Researcher: The target is the flagellar basal-body rod modification protein FlgD from Eubacteriales: MEVNSASSIYYNPQDKLQPAKKELDKDAFLQILVAQLRYQNPMSPMDQDQFMTQMTQITALEQIMNLNKNMEVLLRTQELSLTANLVGKQVTAVGEDGRDVEGTVEKLIINENGIKLVINGTPYDYDRVKEIRS

The starting design is an 88-residue minibinder: SLAKVLLKLHQELIEQNERIKKRIKGMKKLAVKIFRQVSPEAAKKAEKFYNALIRAVDNFLEILRKLAKQIKKFIREEERRRRGERGN

Where do they meet?

Modeller: Mostly along the binder's first helix. Its L2, V5, L9 and L13 cover a hydrophobic patch including target L33, L37, L61 and M65. Farther along, binder I20, I24, M27, L30 and I34 follow target L75, L82 and L86. All structures and binding outcomes here are computed predictions, not laboratory measurements.

Researcher: Would Q37→L make a stronger or weaker candidate?

Modeller: Neither; the prediction is equivalent, so Q37 stays. This first-helix glutamine hydrogen-bonds to target K89 and the backbone of target I132. Leucine gives up both bonds for nonpolar contact with I132, which may compensate.

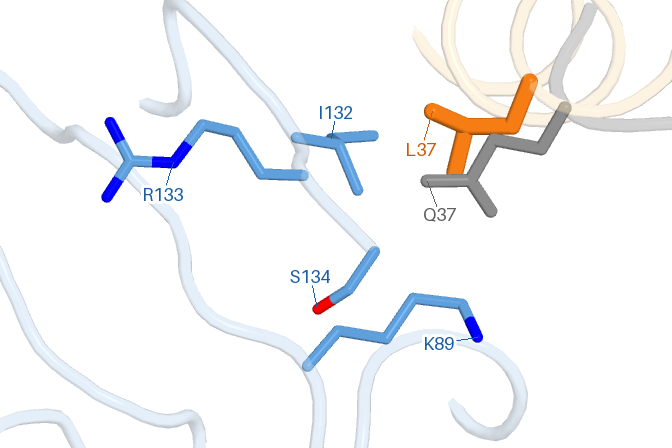
Q37→L, with the old side chain gray, the new one orange, and target K89, I132, R133 and S134 blue. In every panel, a dashed line is a polar contact in that particular model; only those that persist from model to model count as bonds in the text.

Researcher: Is I24→Y predicted to improve on the working design?

Modeller: No, roughly equal, and it is not kept. Both side chains rest against target L75 from the first helix, and the ring finds no additional partner.

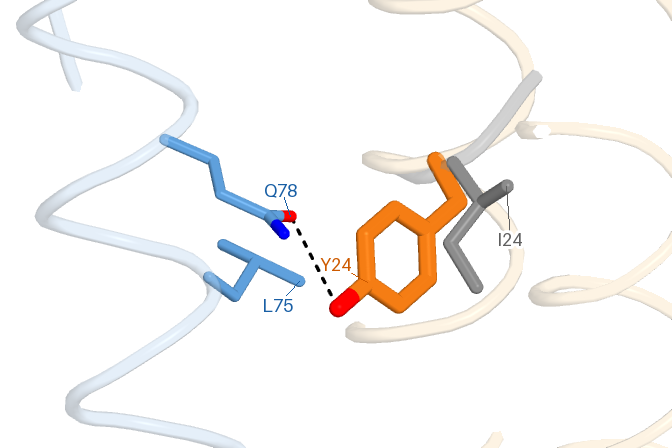
I24→Y beside target L75 and Q78.

Researcher: Tighter or looser binding after L6→M/I34→Q?

Modeller: Neither, as modelled, so both are dropped. Early in the first helix, methionine settles against target I58 and L61, which leucine only grazes. At 34, glutamine keeps contact with target I132 but exchanges packing against target L82 and L86 for a hydrogen bond to the L82 backbone.

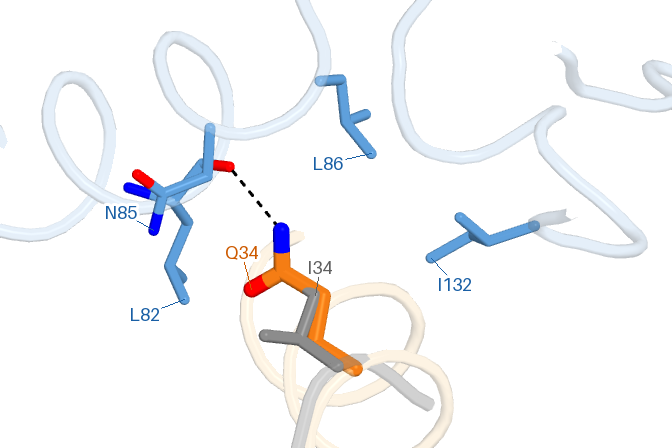
I34→Q among target L82, N85, L86 and I132.

Researcher: Verdict on G26→R/F60→A?

Modeller: Highly beneficial in the prediction, and both swaps enter the working design. Glycine hardly reaches target Y126, whereas arginine extends from the first helix to form a salt bridge with target D127. On the second helix, alanine touches target I64 as phenylalanine does. The binder also shifts, bringing its L2 against target L33 and Q36, and its L53 against target M71. Longer reach at 26 and the new seating may both help, but neither swap can take sole credit.

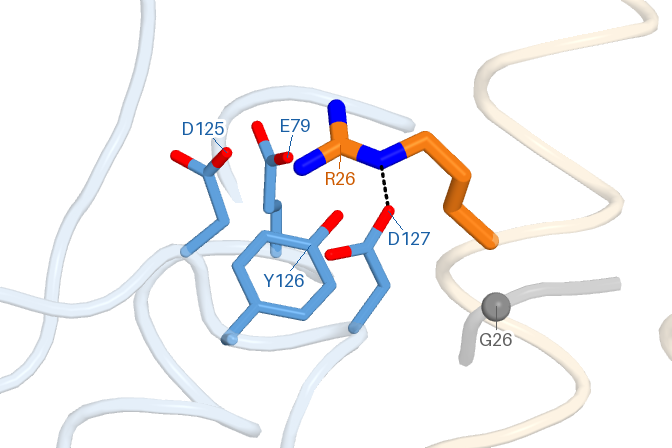
G26→R near target E79, D125, Y126 and D127.

Researcher: Is M27→R/Q37→V a stronger or weaker candidate?

Modeller: Much weaker, by prediction, so neither is kept. First-helix M27 lies against target L75, Q78, E79 and L82. Arginine loses Q78, though it hydrogen-bonds to the L75 backbone. Valine cannot make glutamine's bond to target I132, and binder L30 loses target L82 and L86. A charge among leucines may be costly, although this trial does not separate the swaps.

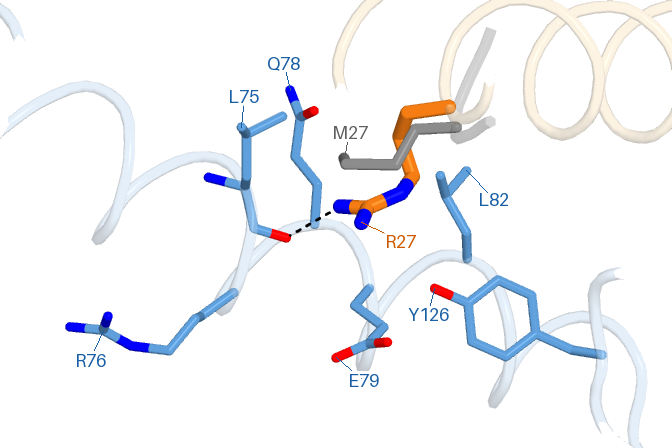
M27→R with target L75, Q78, E79 and L82.

Researcher: Is M27→I an improvement?

Modeller: Yes, a large predicted improvement, and it is carried forward. Isoleucine holds target L75 and E79 while giving up Q78 and L82, so contacts alone do not explain the gain. Perhaps a branched hydrophobic side chain, less flexible than methionine, costs less to fix in place.

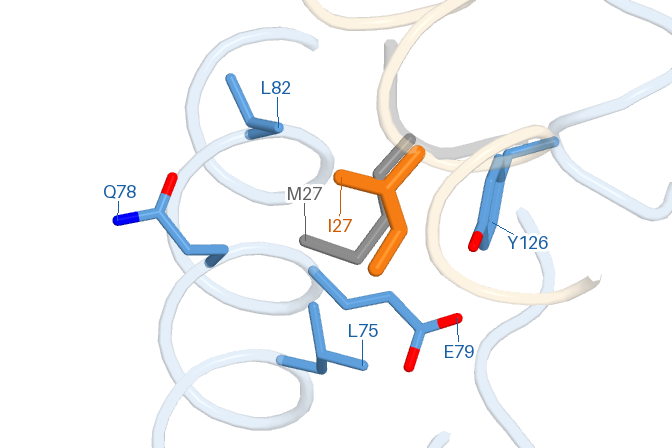
M27→I amid target L75, Q78, E79, L82 and Y126.

Researcher: Tighter or looser after A31→I/F49→L?

Modeller: Far looser, as computed, and the pair is rejected. First-helix position 31 meets target L82 either way, while second-helix position 49 loses its faint touch on target L74. The binder shifts, and its N17 loses a hydrogen bond to target N68. Extra bulk at 31 might displace the helix, but that swap is not isolated.

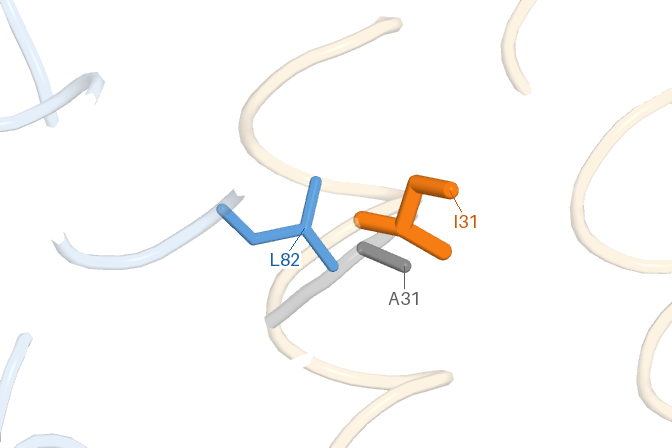
A31→I next to target L82.

Researcher: Verdict on L67→G/I71→D?

Modeller: Predicted to be beneficial, so both join the working design. On the second helix, leucine's packing against target Q57 gives way to a hydrogen bond from the glycine backbone. Aspartate also bonds to Q57, where isoleucine has no stable partner. Polar partners plausibly suit that amide better, though the gain belongs to the pair.

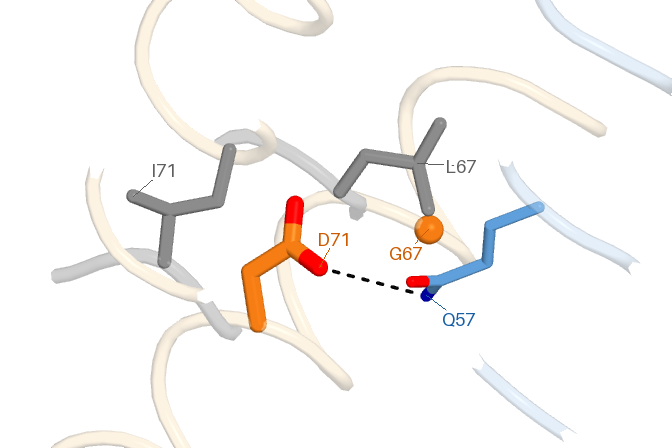
L67→G/I71→D with target Q57.

Researcher: Would I34→Y be stronger or weaker?

Modeller: Neither; modelled binding is equivalent, and I34 stays. Tyrosine retains target L82 and trades target L86 for N85 and K89, while binder L30 loses its own contact with L82. The changes may offset each other.

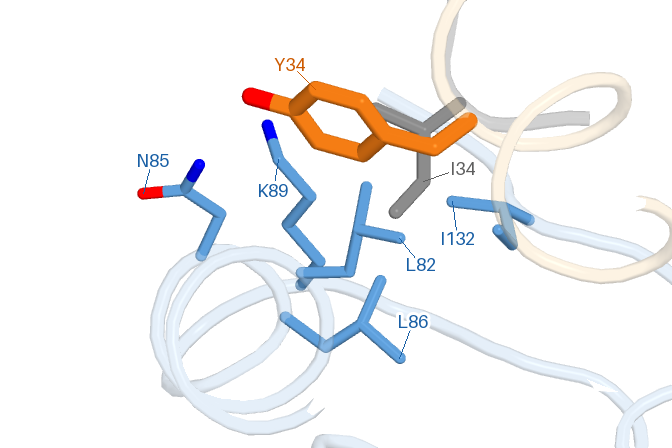
I34→Y beside target L82, N85, L86 and K89.

Researcher: Does R26→K/K33→R improve on the working design?

Modeller: No, the prediction is roughly equal, so neither is adopted. Lysine lies against target Y126 and D127 without the salt bridge. Farther along the first helix, arginine keeps the hydrogen bond to the target V129 backbone and adds one to that of K130, with no evident net benefit.

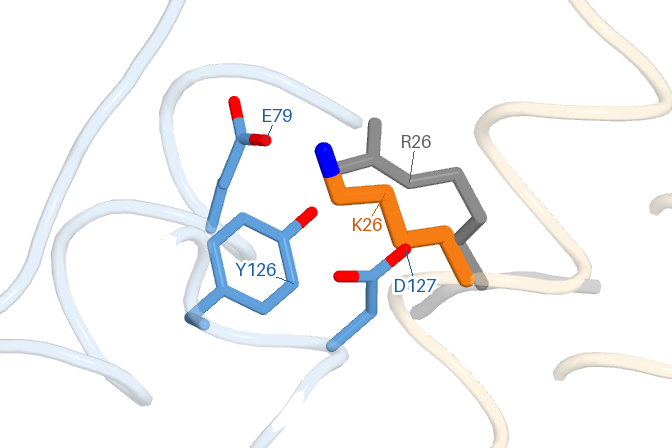
R26→K near target E79, Y126 and D127.

Researcher: Tighter or looser with I27→Y/F49→L?

Modeller: Looser, by prediction, and both are discarded. Tyrosine keeps target E79 but leaves target L75 for L82. Position 49 stops brushing target L74 and Q78, and binder L53 also loses L74. The ring may fit poorly at 27, though F49→L could contribute.

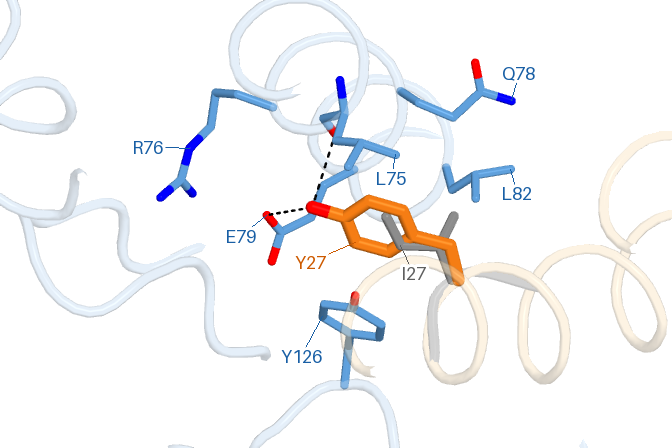
I27→Y among target L75, Q78, E79 and L82.

Researcher: Verdict on F35→V?

Modeller: Neutral, as computed, so F35 remains. This first-helix ring only skims target L82, and valine makes no lasting contact, so there is probably little to lose.

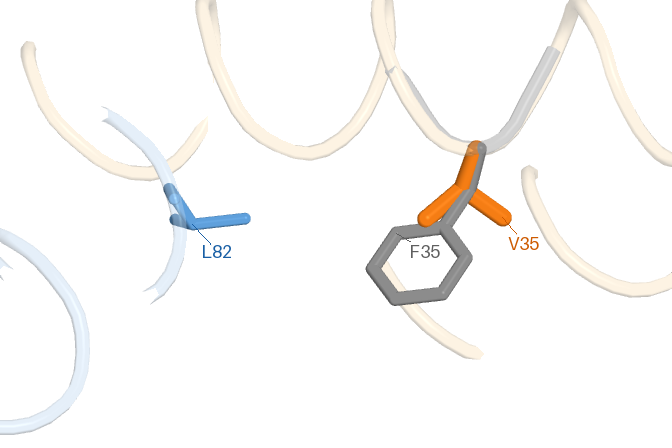
F35→V with target L82.

Researcher: Is F49→N/Y50→L a stronger or weaker candidate?

Modeller: Neither; it is predicted to be equivalent and is not kept. Both second-helix positions disengage, removing the tyrosine's hydrogen bond to target Q78, and binder L53 loses target L74. These contacts appear dispensable. That points toward positions 31 and 27 in the trials containing F49→L, although asparagine is not leucine.

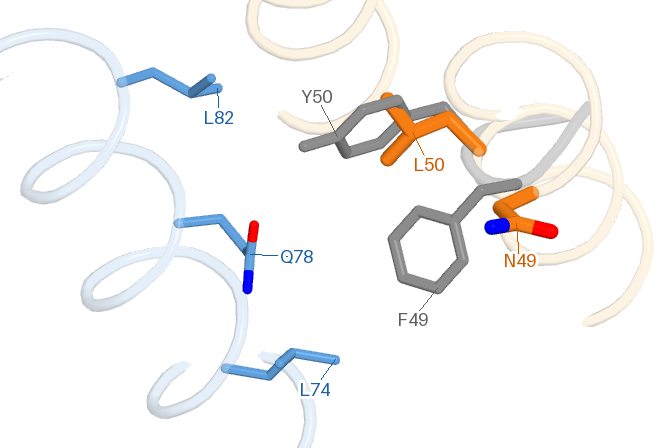
F49→N/Y50→L near target L74, Q78 and L82.

Researcher: Is I27→L predicted to be an improvement?

Modeller: No, roughly equal, so isoleucine stays. Leucine keeps target L75 and E79 and adds L82 and Y126. A branched aliphatic shape seems to matter more here than touching extra neighbours.

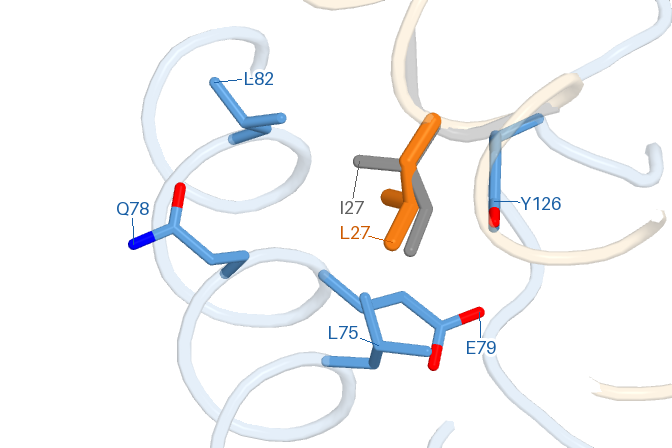
I27→L amid target L75, E79, L82 and Y126.

Researcher: Tighter or looser after I34→V/A60→Y?

Modeller: Neither, really, in the prediction, and the working design stands. Valine keeps target L82 and exchanges target L86 for I132. Tyrosine holds target I64 and also reaches target L67. With a ring tolerated at 60, smallness there is a doubtful explanation for the G26→R/F60→A gain.

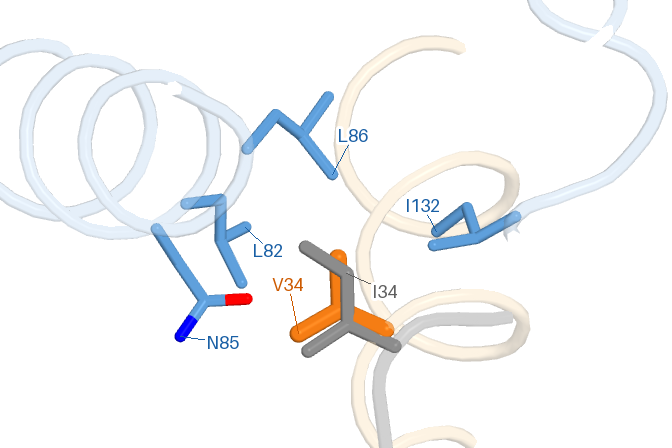
I34→V beside target L82, N85, L86 and I132.

Researcher: Verdict on R26→K alone?

Modeller: Neutral, as modelled, so arginine remains. Lysine again touches target Y126 and D127 without the salt bridge, suggesting that the bridge is not essential.

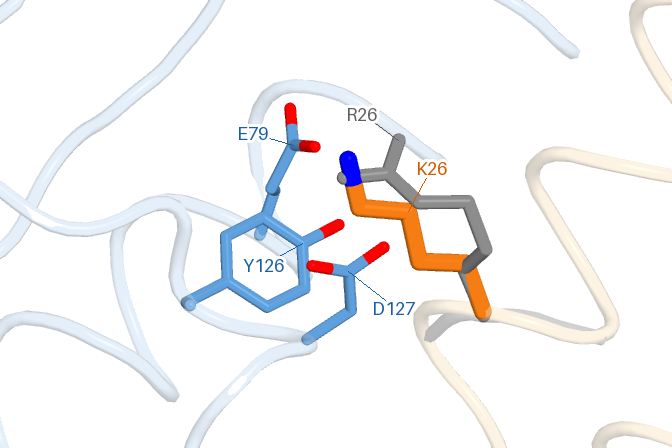
R26→K with target E79, Y126 and D127.

Researcher: Would R26→M/L64→A be stronger or weaker?

Modeller: Neither; expected binding is equivalent, and neither is retained. Uncharged methionine still lies against target Y126 and D127, so reach may matter more than charge. On the second helix, alanine nearly lets go of target I64, but binder L13 picks up target L61 and I64, perhaps compensating.

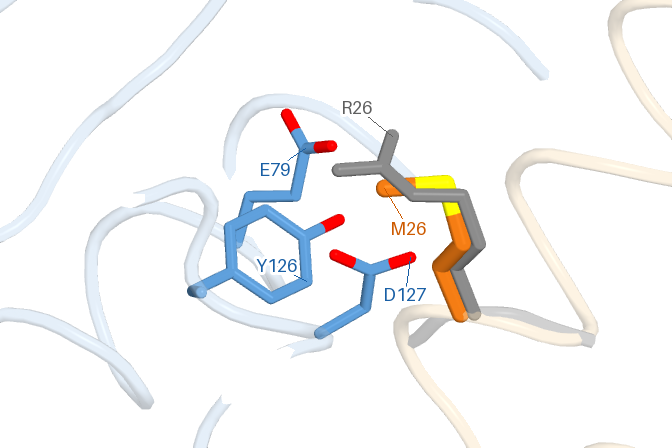
R26→M near target E79, Y126 and D127.

Researcher: Does Q16→K improve on the working design?

Modeller: No, it is predicted to be roughly equal, so Q16 stays. This first-helix glutamine hydrogen-bonds to target N68 and E72, while lysine scarcely reaches either. The contacts do not explain why that loss is tolerated.

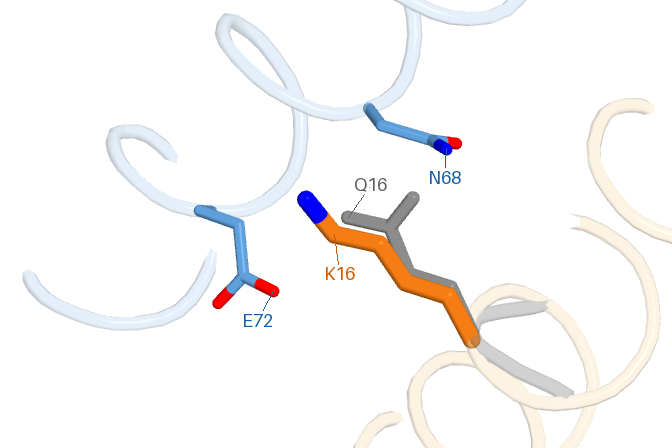
Q16→K beside target N68 and E72.

Researcher: Which design is best overall?

Modeller: The one carrying G26→R/M27→I/F60→A/L67→G/I71→D, with a confidently modelled interface and far better predicted binding than the start: SLAKVLLKLHQELIEQNERIKKRIKRIKKLAVKIFRQVSPEAAKKAEKFYNALIRAVDNALEILRKGAKQDKKFIREEERRRRGERGN

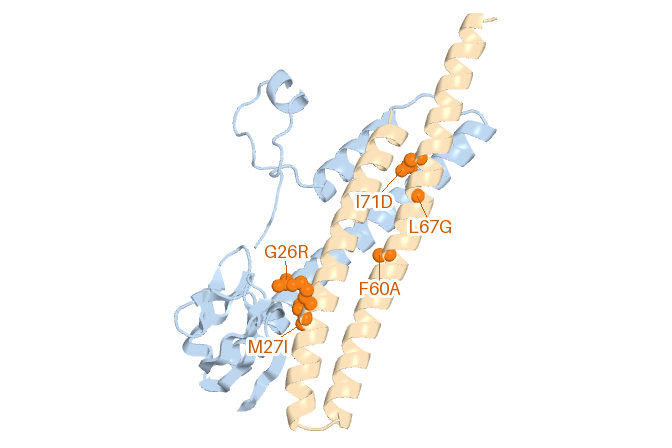
The whole final complex, with the target pale blue, the binder pale orange, and side chains that differ from the start as orange spheres.

Researcher: What does this target want from a binder?

Modeller: The predictions favor a long hydrophobic face on the first helix. Binder L2, L9 and L13 cover target L33, L37, L61 and M65, while binder I24, I27, L30 and I34 follow target L75, L82 and L86. The clearest preference is at binder 27, for isoleucine or leucine over methionine. At 26, they appear to favor a long side chain reaching target Y126 and D127, with charge seemingly optional.

On the second helix, binder L53 meets target M71 and L74, and binder A60, I63 and L64 gather around target I64. The predictions favor G67 and D71 together as hydrogen-bond partners for target Q57.

They argue against arginine or tyrosine at binder 27 and isoleucine in place of the small A31, though each appears only alongside another swap. Binder positions 16, 24, 34, 35 and 50 seem more forgiving, and extra contacts alone do not reliably improve predicted binding.